Antibody Fv variants against a Mesoflavibacter lipocalin-like protein

The surface this antibody covers is a stretch of beta sheet and adjoining loops on a lipocalin-like domain-containing protein from Mesoflavibacter. It offers aromatic and aliphatic side chains, accessible strand backbone and several acidic groups. All structures and binding outcomes here are computer predictions rather than measurements.

Target sequence: MYFNRLLLVLLCFTLWSCSNDDDNTTTDNNILIGKWLRSDYDNTYEHSIHFEDNDFGYTADKHTTAEGIVSTAISFDWSVSNNKITLVFDSHTIISNYSFTENGNLIINDLSTLEFIKQ

Starting Fv: VH: QVQLVQSGAEVKKPGASVKVSCKASGYNINFYSINWVRQATGQGLEWMGWMNLRVGFTGYAQKFQGRVTMTRNTSISTAYMELSSLRSEDTAVYYCARDANPYLFSLDHAMGVWGQGTTVTVSS VL: QSVLTQPPSVSAAPGQKVTISCSGSSSNIGYFGVYWYQQLPGTAPKLLIYSNDERPSGIPDRFSGSKSGTSATLGITGLQTGDEADYYCGTSDSSLNGDGVFGGGTKLTVL

Co-folded model of the target and the binder:
């Protein structure tokens, strides 16, 4: 029980500063900013990618079990230029084309074959 | 090479505060958390807390809650630990240590790189 | 009092094998990965084992780790006089909100 509360609190704190839309995010910021849930989620597993201001981002994996929720996150630096997104992790860099589907889902070609759904 | 270099030894009186610095080099500090661990003479290791250097989020061990403050200055790749209201039992070697894995948020605190330690002596 | 229990000392002759136990609970060793540190006299701890049985680069395979239930074991084969040190197990503890916890340490003497 305590384990679940700690992880939920940590996730809430990390998302709190980015939980509300900025009034001018679409015009002043990249449309990528926010949380994007990978389309293969289910009631036991979620993978998401988060783009924050100041070139900061992270991926998160959330596992839900009978004993509670366990989450991890891996940070990256990011930028967009010339219709490509660059994701810089500690061990590697991904430079990829990216696009949006008719439904507004994000595709990052060299990151995943799956779509990411804006949350 | 990955390295953590700590500030020098300190001698303090009871009731004072101490601030120990930990300068990181040889890696991107935004990808790893820093832990603080202390060891009194002839005693075991004691985890004090951790800090994510990118976001500044901290977790403090219950024993030190209210007396410890962890901060950082990312422009000079330096983490700090400040312990207030010092007492003689706070006499110890204080270590900073980087998590082995580049997890931004994880409860897995295996510590792969350690600073050389900072001796803090509290005596009247 | 340490959250994790280790024997205070162990000893064996050069070339022999020694094991060091680490006993915990379902909230720590039973749930999280176990780490082992070597601390030579006058030095900072050095990571020997993480995730129960994984060795960082540069750690020889005569150091091994294992976990069963709420207990973990460090094995050292081919003992050398340079292995005389204090050895600590560590993990996280869910009943302490994910805090890092250590055993009390085991002094290894190579006779």
């Amino acid at each position: 029980m305590y384990f679940n509360r700690l992880l939920l609190v940590l996730l809430c704190f990390t998302l709190w500063s980015c939980s509300n839309d900025d009034d001018n995010t679409t015009t002043d910021n990249n449309i990528l900013i926010g949380k994007w849930l990978r389309s293969d989620y289910d009631n036991t597993y979620e993978h998401s990618i988060h783009f924050e201001d100041n070139d900061f981002g992270y991926t998160a994996d959330k596992h839900t079990t009978a004993e509670g929720i366990v989450s991890t996150a891996i940070s990256f630096d990011w930028s967009v230029s010339n219709n490509k997104i660059t994701l810089v992790f500690d061990s590697h860099t991904i430079i990829s084309n990216y696009s949006f589907t008719e439904n507004g889902n994000l595709i990052i070609n060299d990151l995943s074959t799956l779509e990411f759904i804006k949350q | 090479q990955v390295q953590l270099v700590q500030s020098g030894a300190e001698v303090k009186k009871p009731g004072a505060s101490v601030k120990v610095s930990c300068k990181a080099s040889g890696y991107n500090i935004n990808f790893y958390s820093i832990n603080w661990v202390r060891q009194a003479t002839g005693q075991g290791l004691e985890w004090m807390g951790w800090m994510n250097l990118r976001v500044g989020f901290t977790g403090y061990a219950q024993k030190f809650q209210g007396r410890v403050t962890m901060t950082r200055n990312t422009s000079i790749s330096t983490a700090y630990m400040e312990l207030s209201s010092l007492r003689s039992e706070d006499t110890a070697v204080y270590y900073c240590a980087r998590d082995a894995n580049p997890y931004l948020f994880s409860l897995d605190h295996a510590m792969g790189v350690w600073g050389q330690g900072t001796t803090v002596t509290v005596s009247s | 009092q340490s959250v994790l229990t280790q024997p205070p000392s162990v000893s064996a002759a050069p070339g022999q094998k020694v094991t060091i136990s680490c006993s915990g609970s379902s909230s720590n060793i039973g749930y999280f990965g176990v780490y082992w540190y070597q601390q030579l006299p006058g030095t900072a701890p050095k990571l020997l084992i993480y995730s129960n049985d994984e060795r960082p680069s540069g750690i020889p395979d005569r150091f091994s780790g294992s976990k069963s239930g709420t207990s973990a074991t460090l094995g050292i084969t081919g003992l050398q006089t340079g292995d005389e040190a204090d050895y600590y197990c560590g993990t996280s503890d869910s009943s302490l909100n994910g805090d890092g916890v250590f055993g009390g340490g085991t002094k290894l003497t190579v006779l």

Numbering is sequential along each chain. In the starting model, heavy-chain Leu104 in CDR-H3 lies against target Phe56, Tyr58, Ala73 and Ser75. Heavy-chain Arg54 forms a salt bridge with target Asp77, and heavy-chain Phe31, Tyr32 and Pro102 gather around target Asp90. Each candidate is made from and compared with the reference, meaning the best design so far.

The first candidate combines heavy-chain Tyr32 to Asp, heavy-chain Phe57 to Arg and light-chain Tyr31 to Arg, and it ranks lower. In the reference, heavy-chain Tyr32 hydrogen bonds to target Asp90, light-chain Tyr31 rests on target Val70, and heavy-chain Phe57 has no consistent contact. The candidate cannot be placed reliably on the target. A carboxylate facing Asp90 would plausibly be repelled, but that edit is not tested alone. The starting design remains the reference.

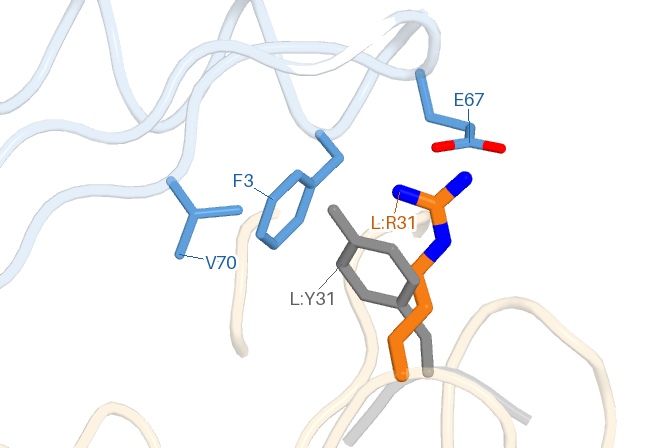
Light-chain Tyr31 to Arg is overlaid on the reference pose, with the old side chain gray, the new one orange and target residues, including Glu67 and Val70, blue. These views use one predicted model apiece and draw its polar contacts as dashes; the text goes by what most predictions agree on, which may be fewer bonds.

Next come heavy-chain Pro102 to Gly, light-chain Gly30 to Ala and light-chain Asn97 to Asp. This set ranks lower and is dropped. Of the replaced residues, only the proline steadily touches the target, at Asp90. Glycine would remove that ring and could loosen CDR-H3, although the candidate's position is too uncertain to confirm this.

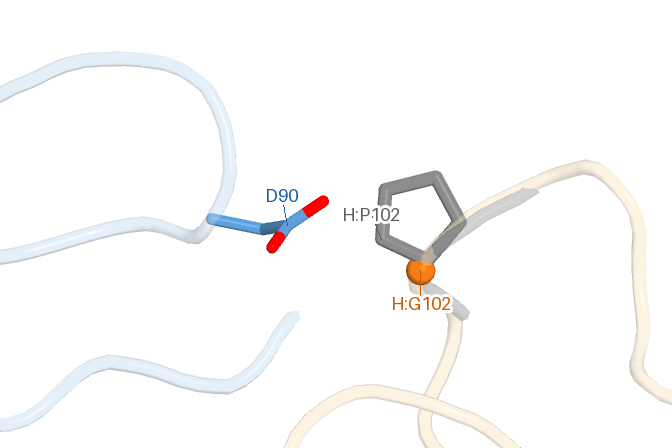
Heavy-chain Pro102 to Gly is shown beside target Asp90.

With heavy-chain Phe57 to Leu, Leu104 to Trp and Phe105 to Lys, the design ranks lower, so the reference stands. Heavy-chain Leu104 and Phe105 both make backbone hydrogen bonds with target Ala73, much as neighbouring strands pair. No dependable arrangement emerges for the new residues. Tryptophan may be too bulky for the leucine's site, but the other edits could contribute.

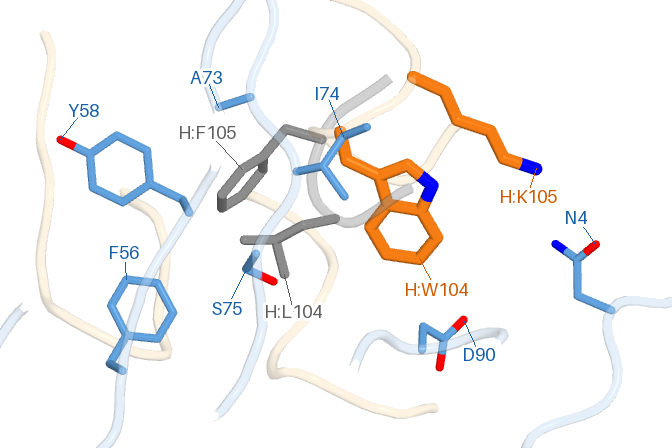
Heavy-chain Leu104 to Trp and Phe105 to Lys appear with target Phe56, Tyr58, Ala73 and Ser75.

Pairing heavy-chain Leu107 to Tyr with light-chain Ser94 to Ile gives a candidate that ranks higher. Neither original residue has a steady partner on the target. The tyrosine now lies against target Val70, while the isoleucine, in CDR-L3, grazes target Glu67, Ile69 and Val70. Covering more nonpolar surface there is a likely benefit, though this comparison cannot divide the credit. Both edits enter the reference.

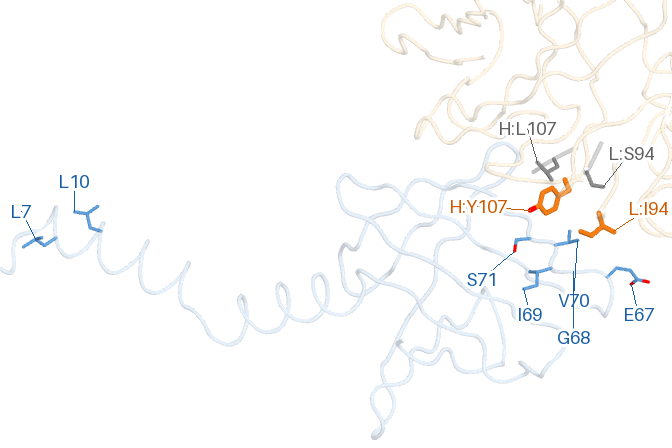
Heavy-chain Leu107 to Tyr and light-chain Ser94 to Ile are shown near target Glu67, Ile69 and Val70.

Heavy-chain Ala100 to Ser, heavy-chain Ser106 to His and light-chain Phe32 to Tyr together rank far lower, and none is kept. In the reference, heavy-chain Ala100 has no regular contact, heavy-chain Ser106 brushes target Ser71 and Thr72, and light-chain Phe32 sits on target Val70. Histidine might crowd the strand, or the added hydroxyls might disturb nonpolar packing. Without a trustworthy model of this complex, both ideas remain guesses.

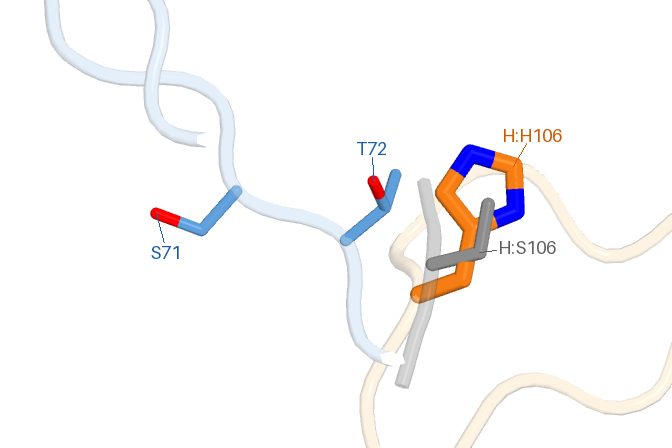
Heavy-chain Ser106 to His is drawn next to target Ser71 and Thr72.

Another candidate carries heavy-chain Tyr32 to Val, Leu104 to Gly and Phe105 to Tyr. It ranks far lower and is set aside. Its placement is unresolved, but valine cannot reproduce the tyrosine's hydrogen bond to target Asp90, and glycine has no side chain to cover target Phe56 and Tyr58. Either loss could matter, as could altering the ring that lies on target Ser71.

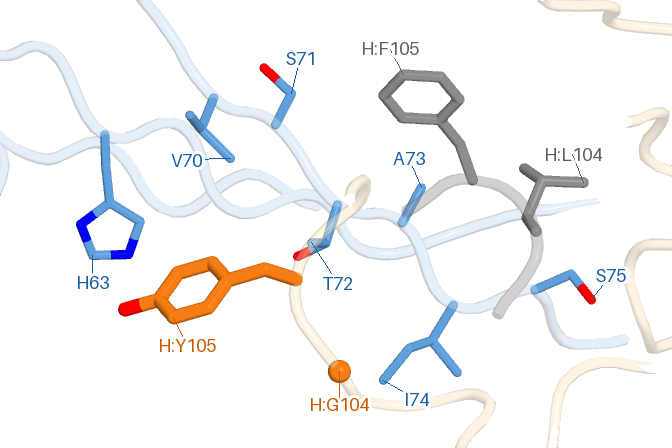
Heavy-chain Leu104 to Gly and Phe105 to Tyr are overlaid on the reference pose along target Val70 through Ser75.

The combination of heavy-chain Asn30 to Tyr, Pro102 to Trp and Phe105 to Arg ranks far lower, leaving the reference unchanged. Before these edits, Asn30 makes a backbone hydrogen bond to target Ser75, Pro102 meets target Asp90, and Phe105 contacts target Ser71 and Ala73. Afterwards, no clear binding mode is predicted. Swapping a compact proline for tryptophan could reshape the loop, but its share of the result is unknown.

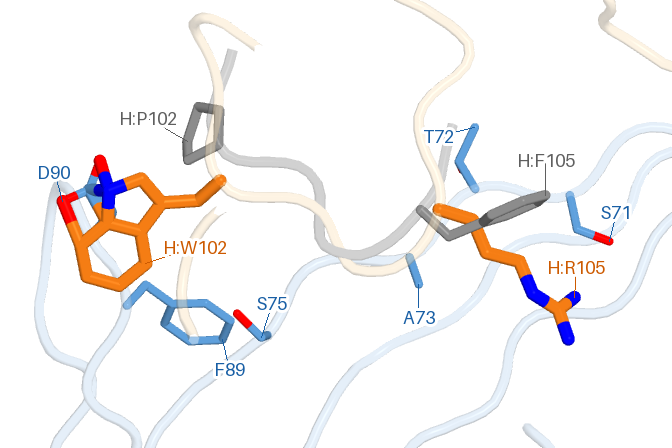
Heavy-chain Pro102 to Trp and Phe105 to Arg appear with target Ser71, Ala73, Phe89 and Asp90.

On its own, light-chain Tyr31 to Asn ranks higher and becomes the reference. The tyrosine, in CDR-L1, hydrogen bonds to target Thr65 and lies against Glu67 and Val70, whereas asparagine only skims Thr65 and Glu67. The contacts do not explain the improvement, though the result suggests that the ring is dispensable in this background.

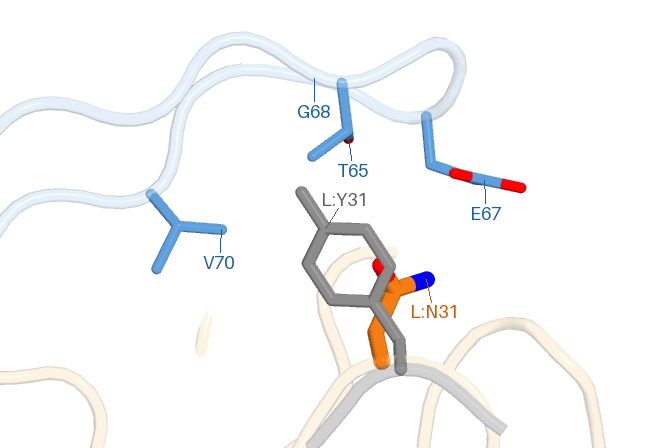
Light-chain Tyr31 to Asn is shown with target Thr65, Glu67 and Val70.

Changing heavy-chain Val55 to Gly produces a design that ranks lower, so valine stays. This CDR-H2 side chain touches target Phe56, and glycine loses that contact. Elsewhere, heavy-chain Leu104 parts from target Ile74, while heavy-chain Phe31 picks up target Phe76 and heavy-chain Arg54 gains a hydrogen bond to the backbone of target Asn54. Those gains apparently do not make up for the lost nonpolar packing.

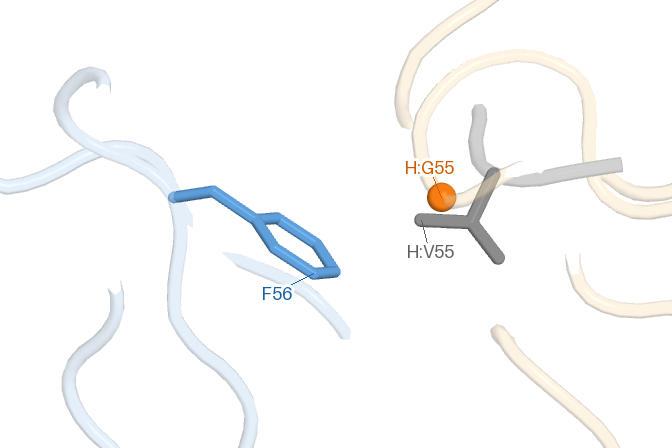
Heavy-chain Val55 to Gly is drawn beside target Phe56.

Heavy-chain Arg54 to Tyr, made alone, ranks far lower. The arginine both lies along target Phe56 and pairs with target Asp77, whereas the tyrosine version has no convincing placement. A ring could in principle still cover Phe56, but it cannot supply a positive charge, so the lost salt bridge is the likeliest cause. Arginine is retained.

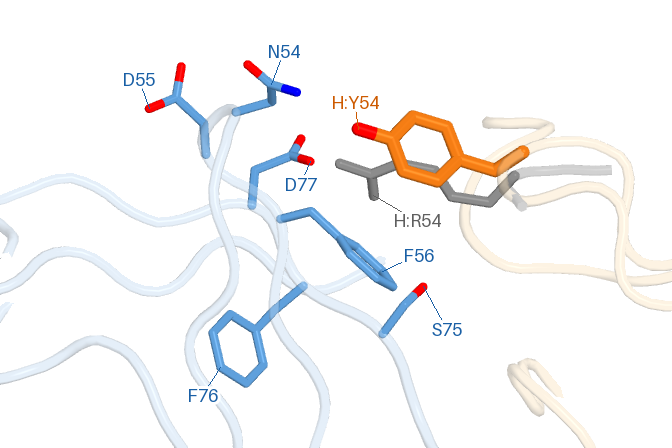
Heavy-chain Arg54 to Tyr is overlaid on the reference pose near target Phe56, Ser75 and Asp77.

The candidate with heavy-chain Leu104 to Val ranks far lower and is discarded. Valine preserves the backbone hydrogen bond to target Ala73 and still touches Phe56, Ala73 and Ser75, but it no longer reaches Tyr58 or Ile74. Being hydrophobic thus seems insufficient here. Valine is shorter and branches closer to the backbone, which probably leaves the site underfilled.

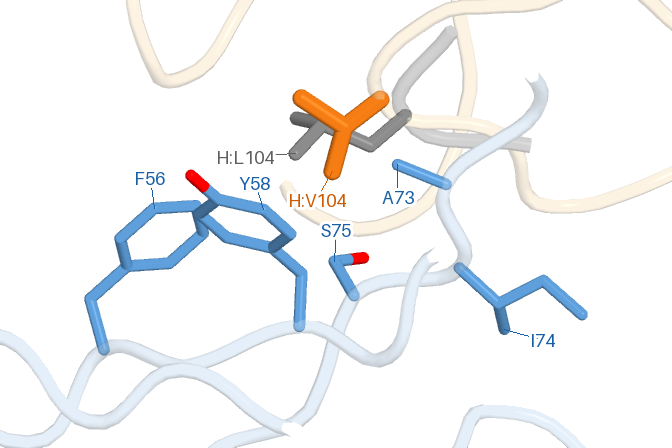
Heavy-chain Leu104 to Val is shown among target Phe56, Tyr58, Ala73, Ile74 and Ser75.

Light-chain Ile94 to Ser, a return to the starting residue, ranks lower. In the current reference, isoleucine rests against target Glu67 and Gly68, while serine makes only glancing contact with Glu67. This isolates one half of the earlier paired edit and suggests that the larger side chain helps by covering this turn of the target. Isoleucine remains.

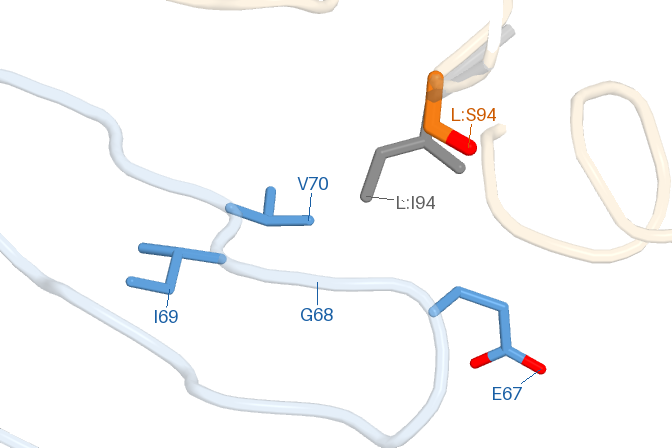
Light-chain Ile94 to Ser appears beside target Glu67, Gly68, Ile69 and Val70.

With heavy-chain Asp99 to Thr, the candidate ranks higher and takes over as the reference. Neither residue steadily contacts the target, but heavy-chain Tyr103 now reaches target Thr72. The effect is presumably indirect: threonine at the base of CDR-H3 may adjust the loop's shape, or removing a negative charge may suit this acidic target.

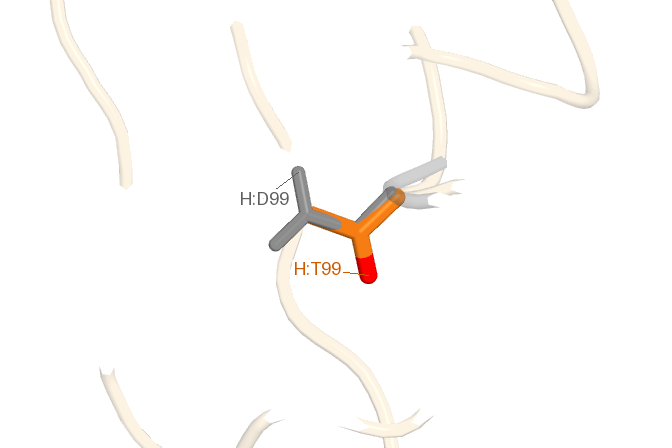
Heavy-chain Asp99 to Thr is shown with no target residue near enough to draw.

Heavy-chain Phe105 to Gly, heavy-chain Tyr107 to Pro and light-chain Asn31 to Tyr arrive together. The candidate ranks higher, and all three are kept. Glycine gives up the ring's contact with target Ser71 but retains the backbone bond to Ala73. Proline takes over on target Val70, and the restored tyrosine sits against target Thr65, which asparagine only skims. Heavy-chain Ser106 now touches and hydrogen bonds to target Thr72, and light-chain Ile94 reaches target Val70. CDR-H3 may be settling closer to the strand, but no single edit can claim the gain, particularly as asparagine ranks higher than tyrosine when light-chain position 31 is edited alone.

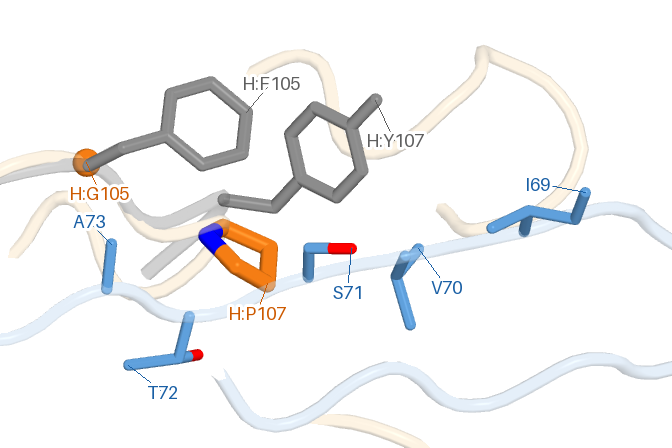
Heavy-chain Phe105 to Gly and Tyr107 to Pro are drawn along target Ile69 through Ala73.

That candidate is the best overall, ranking far higher than the start, with a confidently predicted interface. Its net edits are heavy-chain Asp99 to Thr, Phe105 to Gly and Leu107 to Pro, plus light-chain Ser94 to Ile.

Final Fv: VH: QVQLVQSGAEVKKPGASVKVSCKASGYNINFYSINWVRQATGQGLEWMGWMNLRVGFTGYAQKFQGRVTMTRNTSISTAYMELSSLRSEDTAVYYCARTANPYLGSPDHAMGVWGQGTTVTVSS VL: QSVLTQPPSVSAAPGQKVTISCSGSSSNIGYFGVYWYQQLPGTAPKLLIYSNDERPSGIPDRFSGSKSGTSATLGITGLQTGDEADYYCGTSDISLNGDGVFGGGTKLTVL

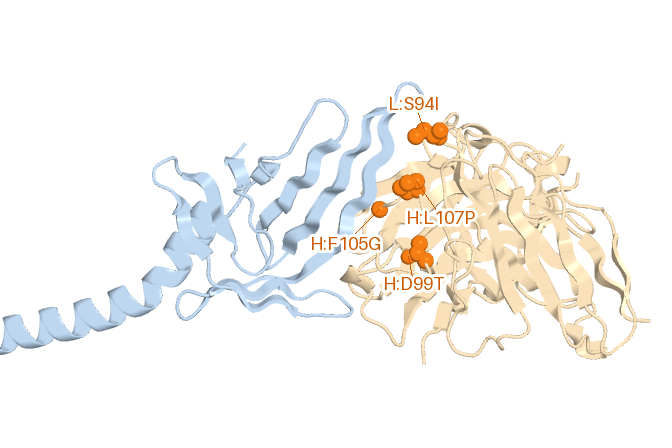
The whole final complex shows the target in pale blue and the binder in pale orange, with side chains that differ from the start as orange spheres.

For this target, the predictions favor a CDR-H3 whose backbone pairs with target Ala73, with leucine at heavy-chain 104 reaching across target Phe56 and Tyr58. They also favor arginine at heavy-chain 54 opposite target Asp77, a nonpolar side chain such as valine at heavy-chain 55, isoleucine at light-chain 94, and threonine over aspartate at heavy-chain 99. Support for compact residues at heavy-chain 105 to 107, and for keeping heavy-chain Tyr32 and Pro102 beside target Asp90, is less direct because it comes from combined edits. Light-chain 31 shows no settled preference. The changes most clearly predicted to weaken binding, and so to avoid, are trading heavy-chain Arg54 for an uncharged ring and shortening heavy-chain Leu104, followed by trimming heavy-chain Val55 or light-chain Ile94.